# Tuning an antibody against a Schaalia sugar transporter

The starting design is an antibody Fv set against the PTS sugar transporter subunit IIBC from Schaalia, possibly just one domain of it.

Target: MEKEIAQALVDGLGGASNIAEIESCMVRIRVEVHNPLKVNDDALRVGPVIALVRVDEVIQIVAGEASEELAAHMLQLCKAQEENLSSVTAPRHAS

Starting design: VH: EVQLVQSGAEVKKPGSSVKVSCKASGYTFTSSTFNWVRQAPGQGLEWMGEIYTQYGVTFYAQKFQGRVTITADKSTSTAYMELSSLRSEDTAVYYCARRSGNRRLRRVFDYWGQGTTVTVSS VL: DIQMTQSPSSLSASVGDRVTITCRISENIGSYLAWYQQKPGKAPKLLIYAADNLADGVPSRFSGSGSGTDFTLTISSLQPEDFATYYCQHIHNFRWTFGQGTKLEIK

The predicted pose of the binder on its target:
């Protein structure tokens, strides 16, 4: 499933909190991370991923035709995690 | 050549909504994200939200969650920000800004719209 | 949640002075901090990216330094056109944050 693969990619990148930017172009997903030491290359070699290119904080995941859909799922996972963190801090007693 | 051109000033009553547009030109619209930033009179810059124009995925500042809706129309290369349930403290200049797609200019807004003044008064 | 505090909130200086503005962040963010200049009635303009890199067209009297939690913007010889408000910025957890701003007035 593309959603399961997308979750594995987010986890392998060090989790949503380590991701600074996601985009896709053609057959690649370009990810910028905050801390490249949290990236697990072996964890990123899943599903349609055929290659990784790393330069400093930038990881390019070559996933072919799946790249755009995977990037969209990865962004949705990051959004869900961000919203979960925000809801934990939301005031419940502000009356 | 990159340009972000925003819609004109608006005067609104409390409780209403405003929708500000930002038309982009000079680059591939889906190659970057759009951000909305506001600035109340005499105050600092306040980030409101971001849209990944390629996917329609949005992130909102917690303060505006539930009141702000950011959208994009790929066919017209235009991003929109709608703020509902307006209050007098929403009086501000609203800017759109593009997140740079340049590999060297990481994690910055490299181009900004001219700003749209929204005034909320009784 | 990440807090960004600029110091000072405002300052007055004379043409030719060296001006230093700081941005302190509550967590170590590495080196990806940006600085913007905003003149009255205008949109912000990018000055510095990744802590210490000048954006295109920015005069060399501007410089940035720092990493981790403490960052500095320096104007080596203040010019009349440098009257503006300066903001630091970063992104964490898909949320952008600006410092509260430093208003620089020419004395």
């Amino acid at each position: 499933m593309e959603k399961e693969i997308a979750q594995a990619l987010v986890d392998g990148l060090g989790g949503a909190s380590n991701i600074a930017e996601i985009e896709s172009c053609m057959v690649r997903i370009r990810v910028e991370v905050h801390n490249p030491l949290k990236v697990n290359d072996d964890a990123l070699r899943v599903g349609p991923v055929i290659a990784l290119v790393r330069v400093d904080e930038v990881i390019q995941i070559v996933a072919g035709e799946a790249s755009e859909e995977l990037a969209a799922h990865m962004l949705q996972l990051c959004k869900a995690q961000e919203e979960n963190l925000s809801s934990v801090t939301a005031p419940r007693h502000a009356s | 050549e990159v340009q972000l051109v925003q819609s004109g000033a608006e005067v609104k009553k409390p409780g209403s909504s405003v929708k500000v547009s930002c038309k982009a030109s000079g680059y591939t619209f889906t190659s970057s994200t759009f951000n909305w930033v506001r600035q109340a009179p005499g105050q600092g810059l306040e980030w409101m939200g971001e849209i990944y124009t390629q996917y329609g995925v949005t992130f909102y500042a917690q303060k505006f969650q539930g009141r702000v809706t950011i959208t994009a129309d790929k066919s017209t290369s235009t991003a929109y920000m709608e703020l509902s349930s307006l209050r007098s403290e929403d009086t501000a200049v609203y800017y759109c800004a593009r997140r740079s797609g340049n590999r060297r200019l990481r994690r910055v807004f490299d181009y900004w719209g001219q700003g749209t003044t929204v005034t909320v008064s009784s | 949640d990440i807090q960004m505090t600029q110091s000072p909130s405002s300052l007055s200086a004379s043409v030719g002075d060296r001006v230093t503005i700081t941005c302190r962040i509550s967590e170590n963010i590495g080196s990806y901090l940006a600085w913007y200049q905003q003149k009255p009635g205008k949109a912000p303009k990018l000055l510095i990216y990744a802590a210490d890199n000048l954006a295109d067209g920015v005069p060399s009297r501007f410089s940035g330094s720092g990493s981790g939690t403490d960052f500095t913007l320096t104007i080596s010889s203040l010019q009349p056109e440098d009257f503006a408000t300066y903001y630091c910025q970063h992104i964490h957890n898909f949320r952008w944050t600006f410092g509260q701003g430093t208003k620089l007035e020419i004395k």

Numbering runs sequentially along each chain. All structures and outcomes here come from computation, not experiment.

The heavy chain's CDR-H2 lies along a target helix, with Tyr52, Tyr55, Val57 and Phe59 around the target's Leu75. CDR-H3 brings arginines to the target's acidic Glu21, Glu32 and Glu57, but also close to its Arg30. In CDR-L3, light Phe94 rests against target Ile19 and Cys78, and light Arg95 pairs with target Glu82.

Each trial mutates the best design so far, called the reference.

## Trial 1: CDR-H2 and CDR-L3

How are heavy Phe59Met and light Ile91Trp expected to affect binding?

Prediction: Likely comparable to the reference, so neither is kept.

Heavy Phe59 covers target Leu75, Cys78 and Lys79, while methionine retains only Lys79. Light Trp91 settles against target Ala20, which isoleucine only grazes, and light Phe94 reaches target Leu75. Gains and losses may cancel.

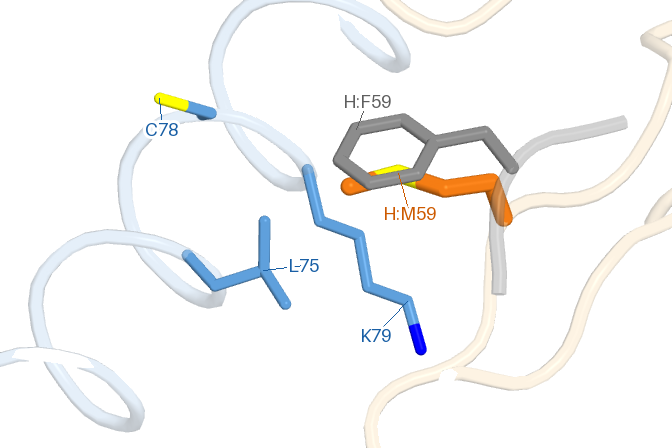
Heavy Phe59Met beside target Leu75, Cys78 and Lys79, with the old side chain gray, the new one orange and target residues blue. Throughout, dashed lines are the polar contacts of just the one model drawn; the text counts only contacts that most of the models share.

## Trial 2: CDR-H1

What does heavy Ser31Asn do to complex formation?

Prediction: It should be essentially unaffected, and the reference stands.

Neither small polar side chain makes lasting contact with the target, which probably explains the indifference.

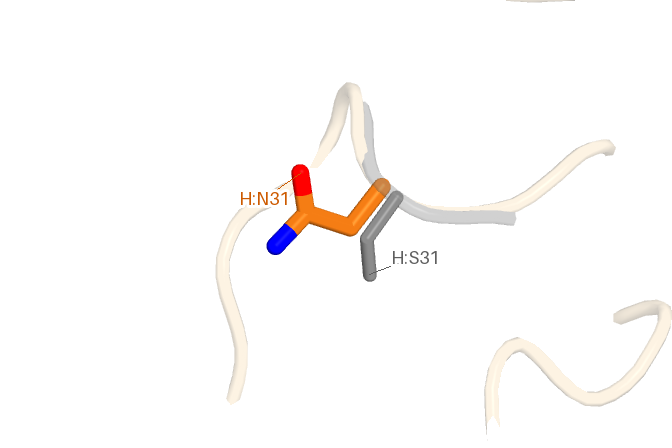
Heavy Ser31Asn, with no target residue near enough to draw.

## Trial 3: CDR-H3 and CDR-L3

What impact do heavy Arg107Tyr and light Phe94Glu have on the bound state?

Prediction: It is strongly destabilised in the model, and both mutations are dropped.

In the reference, heavy Arg107 lies against target Ala20 and hydrogen bonds to His34 and the Val33 backbone, while light Phe94 touches the hydrophobic Ile19 and Cys78. The variant cannot be placed reliably, so its contacts are unknown. Putting a charge on a greasy patch could be costly, but either mutation may be responsible.

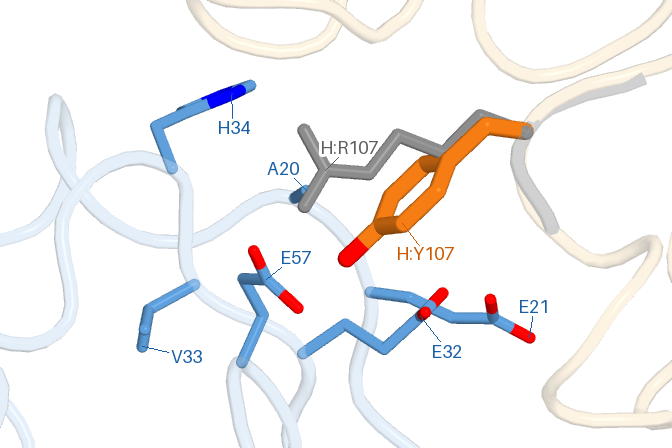
Heavy Arg107Tyr laid onto the earlier pose, near target Ala20, Glu32, Val33 and His34.

## Trial 4: CDR-H3

What binding outcome is expected for heavy Arg103Tyr?

Prediction: Likely on a par with the reference, which stays.

Heavy Arg103 sits near the like-charged target Arg30. Tyrosine replaces that pairing with a packing contact, yet brings no clear benefit, suggesting the repulsion costs little.

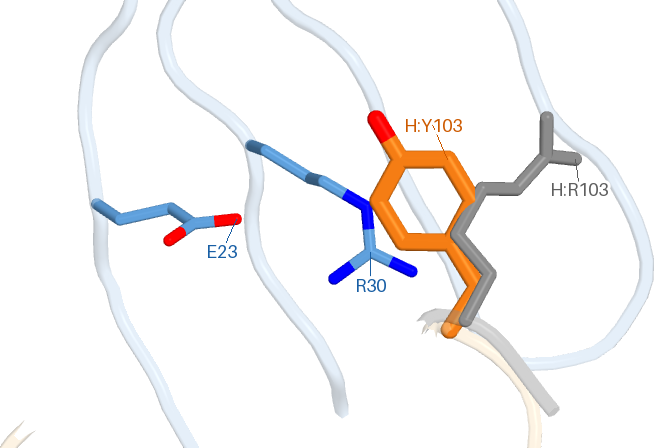
Heavy Arg103Tyr with target Glu23 and Arg30.

## Trial 5: CDR-H3

How does complex formation respond to heavy Leu105Tyr and heavy Arg106Lys?

Prediction: It is expected to be favoured, and this pair becomes the reference.

Heavy position 105 has no persistent target contact as either residue. Heavy Lys106 keeps arginine's salt bridge to target Glu57 and still leans on Glu32 near Arg30, but loses the Glu32 bridge. Heavy Arg99 also loses its bridge to target Glu21. These contacts do not explain the gain, and neither mutation can take sole credit.

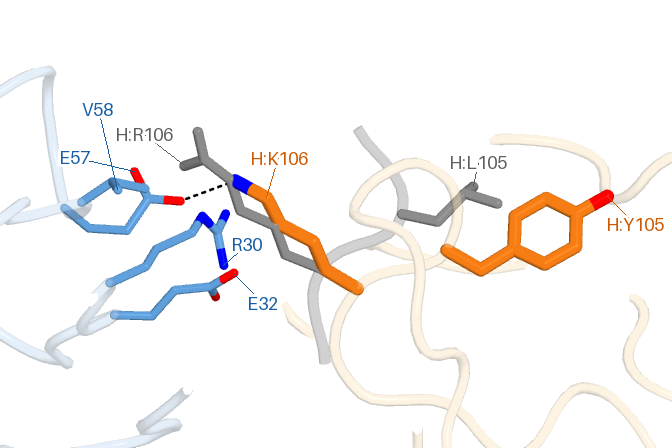
Heavy Arg106Lys and Leu105Tyr with target Arg30, Glu32, Glu57 and Val58.

## Trial 6: CDR-H2

How does heavy Gln54Arg affect the bound state?

Prediction: The modelled complex is stabilised, and Arg54 is carried forward.

In the current reference, heavy Gln54 hydrogen bonds to target Glu68. Arginine lies against that glutamate instead. No salt bridge appears between them, though a nearby positive charge plausibly helps. Elsewhere, heavy Arg99 regains its bridge to target Glu21, while heavy Arg103 loses one to Glu23.

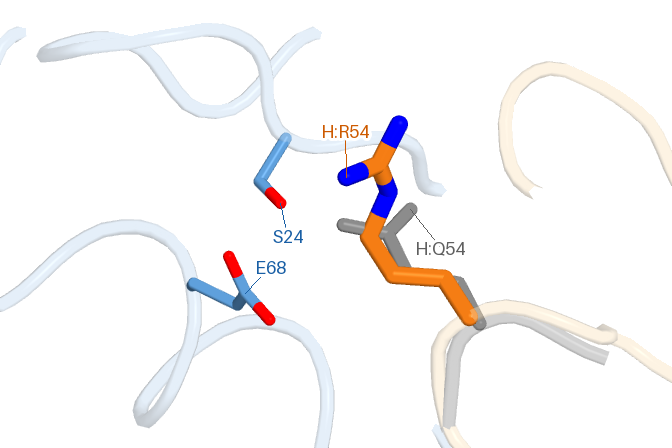
Heavy Gln54Arg with target Ser24 and Glu68.

## Trial 7: CDR-L3

How should light Ile91Arg change binding?

Prediction: Likely improved over the reference, so the mutation is adopted.

Isoleucine only brushes target Ala20 and His34. Arginine hydrogen bonds to the Ala20 backbone and forms a salt bridge with Glu21, so its reach and charge seem well matched to this strand edge. Heavy Tyr52 gains a hydrogen bond to target Glu21 and heavy Lys106 a bridge to Glu32, although heavy Arg99 and Arg107 let go of Ala20.

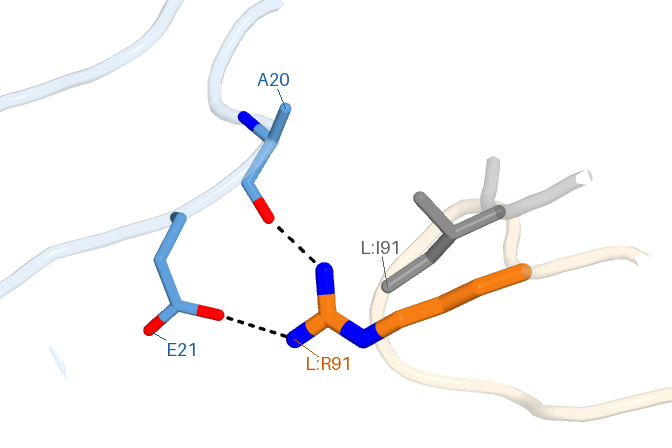
Light Ile91Arg with target Ala20 and Glu21.

## Trial 8: CDR-H2

What does heavy Phe59Leu mean for complex formation?

Prediction: It is expected to be strongly disfavoured, and Phe59 stays.

Leucine keeps contact with target Lys79 but loses Leu75 and Cys78. The flat ring probably covers this helix face better. Methionine loses the same contacts in trial 1 without a net penalty, however, so side-chain shape or the accompanying light Trp91 may also matter.

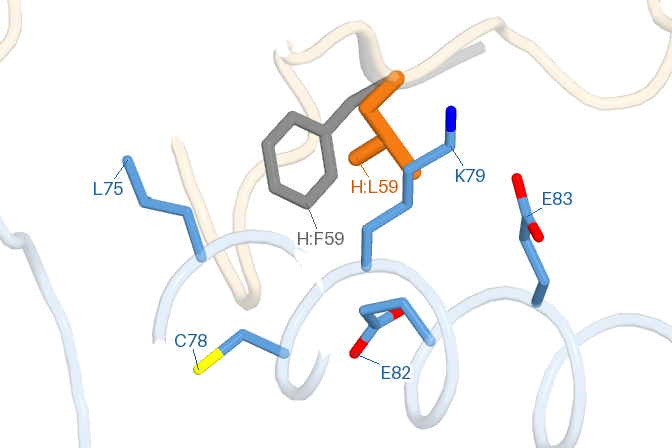
Heavy Phe59Leu with target Leu75, Cys78, Lys79, Glu82 and Glu83.

## Trial 9: CDR-H2

How does the bound state fare with heavy Tyr55Leu and heavy Thr58Ser?

Prediction: It is essentially unaltered in the model, and neither is adopted.

Heavy Leu55 gives up tyrosine's hydrogen bonds to target Ser24 and its contact with Leu75, but still sits against Glu68, Ala71 and Ala72. Heavy Ser58 holds target Lys79 through its backbone alone, where threonine also uses its side chain. The lost hydrogen bonds appear dispensable here.

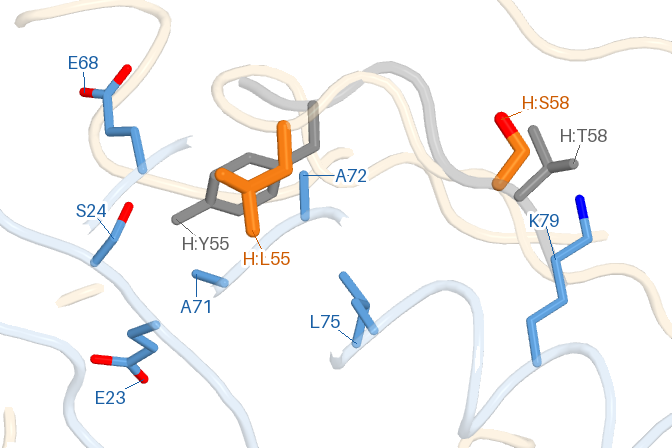
Heavy Tyr55Leu and Thr58Ser with target Ser24, Glu68, Ala71, Ala72, Leu75 and Lys79.

## Trial 10: CDR-H2

What is the expected effect of heavy Tyr52Ser and heavy Tyr55Asp on binding?

Prediction: Likely severely impaired, so the reference is retained.

Heavy Tyr52 hydrogen bonds to target Glu21 and touches Leu75, while serine holds neither. Heavy Asp55 abandons the tyrosine's contacts and only skims target Ala72 and Gln76. The antibody shifts position. Stripping both rings from a hydrophobic surface is a plausible cause, though their shares cannot be separated.

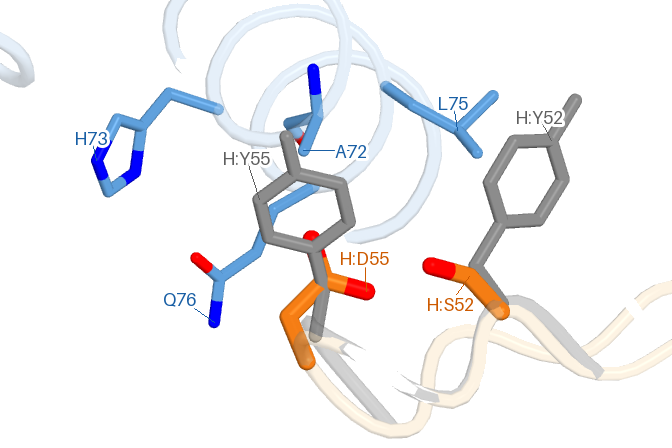
Heavy Tyr55Asp and Tyr52Ser near target Ala72, His73, Leu75 and Gln76, with the old binder laid onto the new pose.

## Trial 11: CDR-H3

How does heavy Arg99Val bear on complex formation?

Prediction: Little change is expected, and Arg99 remains.

Valine forfeits the salt bridge to target Glu21 and finds no stable replacement, and heavy Lys106 loses its bridge to Glu57. Light Arg91 also pairs with target Glu21 in the reference, which may make Arg99 redundant.

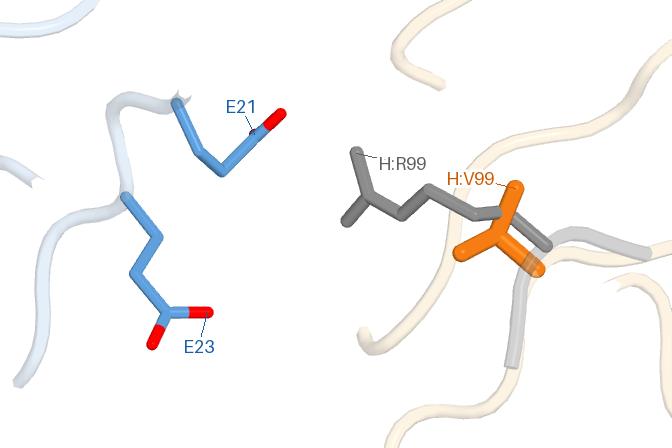
Heavy Arg99Val with target Glu21 and Glu23.

## Trial 12: CDR-H3 and CDR-L1

What happens to the bound state with heavy Lys106Asp and light Tyr32Phe?

Prediction: Its computed stability is about the same, and the reference holds.

Heavy Asp106 loses lysine's bridges to target Glu32 and Glu57 and sits near the like-charged Glu32, though the repulsion from Arg30 disappears. Light Tyr32 only grazes target Glu57, and phenylalanine has no regular partner. Tolerance of a charge reversal suggests this mixed-charge patch contributes little overall.

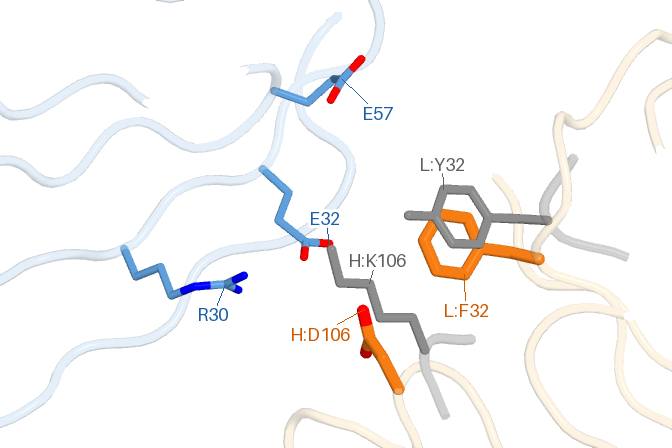
Heavy Lys106Asp and light Tyr32Phe with target Arg30, Glu32 and Glu57.

## Trial 13: CDR-L3

How is binding expected to change with light Phe94Val?

Prediction: Likely weaker than the reference, so Phe94 is kept.

The ring now spans target Leu75 and Cys78. Valine retains Cys78 and adds a backbone hydrogen bond to Ile19, but loses Leu75. Heavy Lys106 also loses its bridge to target Glu32. New contacts from heavy Arg107 and light Tyr32 apparently cannot make up for the reduced hydrophobic cover.

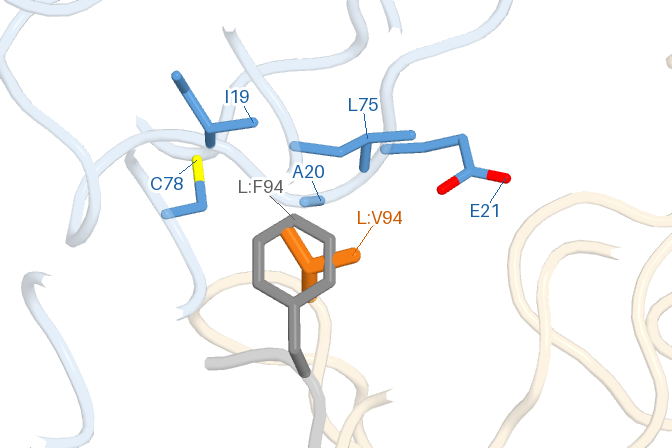
Light Phe94Val with target Ile19, Ala20, Glu21, Leu75 and Cys78.

## Trial 14: CDR-L3

Does light Arg95Leu alter complex formation?

Prediction: No appreciable effect is expected, and the mutation is set aside.

Leucine still rests against target Glu82, without arginine's salt bridge to it or hydrogen bond to Ser86. Competition with water may limit what those polar links are worth.

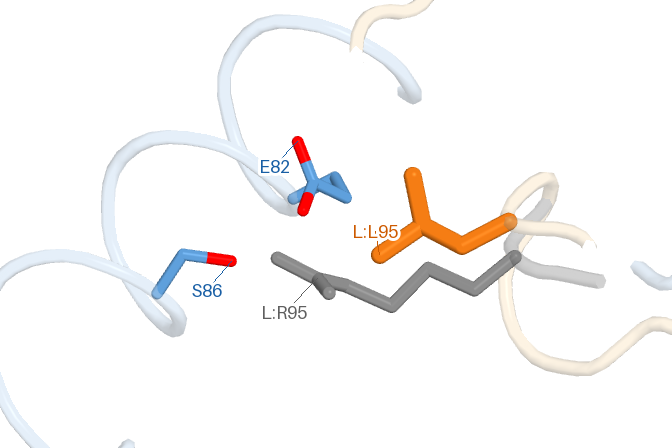
Light Arg95Leu with target Glu82 and Ser86.

## Trial 15: CDR-H2

How do heavy Tyr55Leu and heavy Phe59Tyr affect the bound state?

Prediction: The model shows it greatly destabilised, and neither is kept.

Heavy Leu55 again loses target Ser24 and Leu75. Heavy Tyr59 hydrogen bonds to the target's Leu75 backbone and touches Lys79, but no longer nestles against Leu75 and Cys78. Since Leu55 is tolerated in trial 9, suspicion falls on the added hydroxyl, or on uncovering Leu75 from both positions at once.

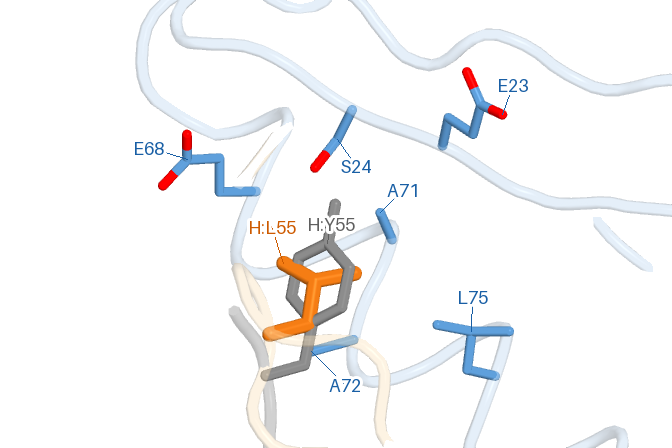
Heavy Tyr55Leu with target Ser24, Glu68, Ala71, Ala72 and Leu75.

## What this target wants

The best design is the reference from trial 7, carrying heavy Gln54Arg, Leu105Tyr and Arg106Lys, plus light Ile91Arg. It is predicted to bind far better than the start, with a confidently modelled interface.

Final design: VH: EVQLVQSGAEVKKPGSSVKVSCKASGYTFTSSTFNWVRQAPGQGLEWMGEIYTRYGVTFYAQKFQGRVTITADKSTSTAYMELSSLRSEDTAVYYCARRSGNRRYKRVFDYWGQGTTVTVSS VL: DIQMTQSPSSLSASVGDRVTITCRISENIGSYLAWYQQKPGKAPKLLIYAADNLADGVPSRFSGSGSGTDFTLTISSLQPEDFATYYCQHRHNFRWTFGQGTKLEIK

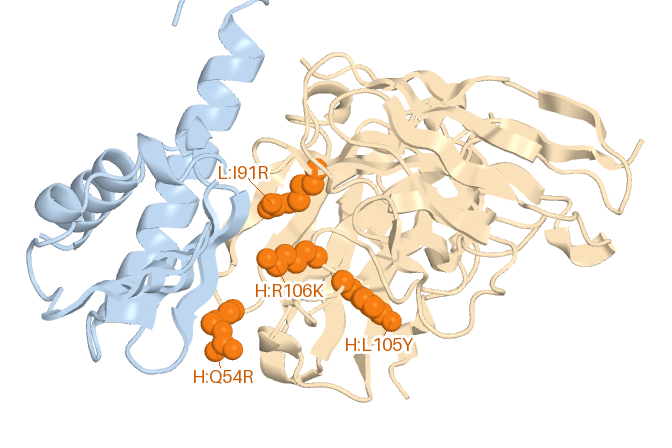
The final complex, with the target pale blue, the binder pale orange and the mutated side chains as orange spheres.

The predictions favour hydrophobic cover over the target helix at Leu75 and Cys78, with phenylalanine at heavy 59 and light 94. Heavy Tyr52 and Tyr55 flank this patch, though leucine can serve at 55 alongside Phe59 and Ser58.

They also favour arginine at light 91, reaching target Ala20 and Glu21, and at heavy 54, beside target Glu68. Heavy Tyr105 and Lys106 help as a pair, for unclear reasons. Charges at heavy 99, 103 and 106 and light 95 look more negotiable.

Avoid leucine at heavy 59, valine at light 94, and small polar replacements for heavy Tyr52 and Tyr55 together. Heavy Tyr59 with Leu55 also fares poorly, as does heavy Tyr107 with light Glu94. Above all, the predictions favour keeping the target's Leu75 and Cys78 well covered.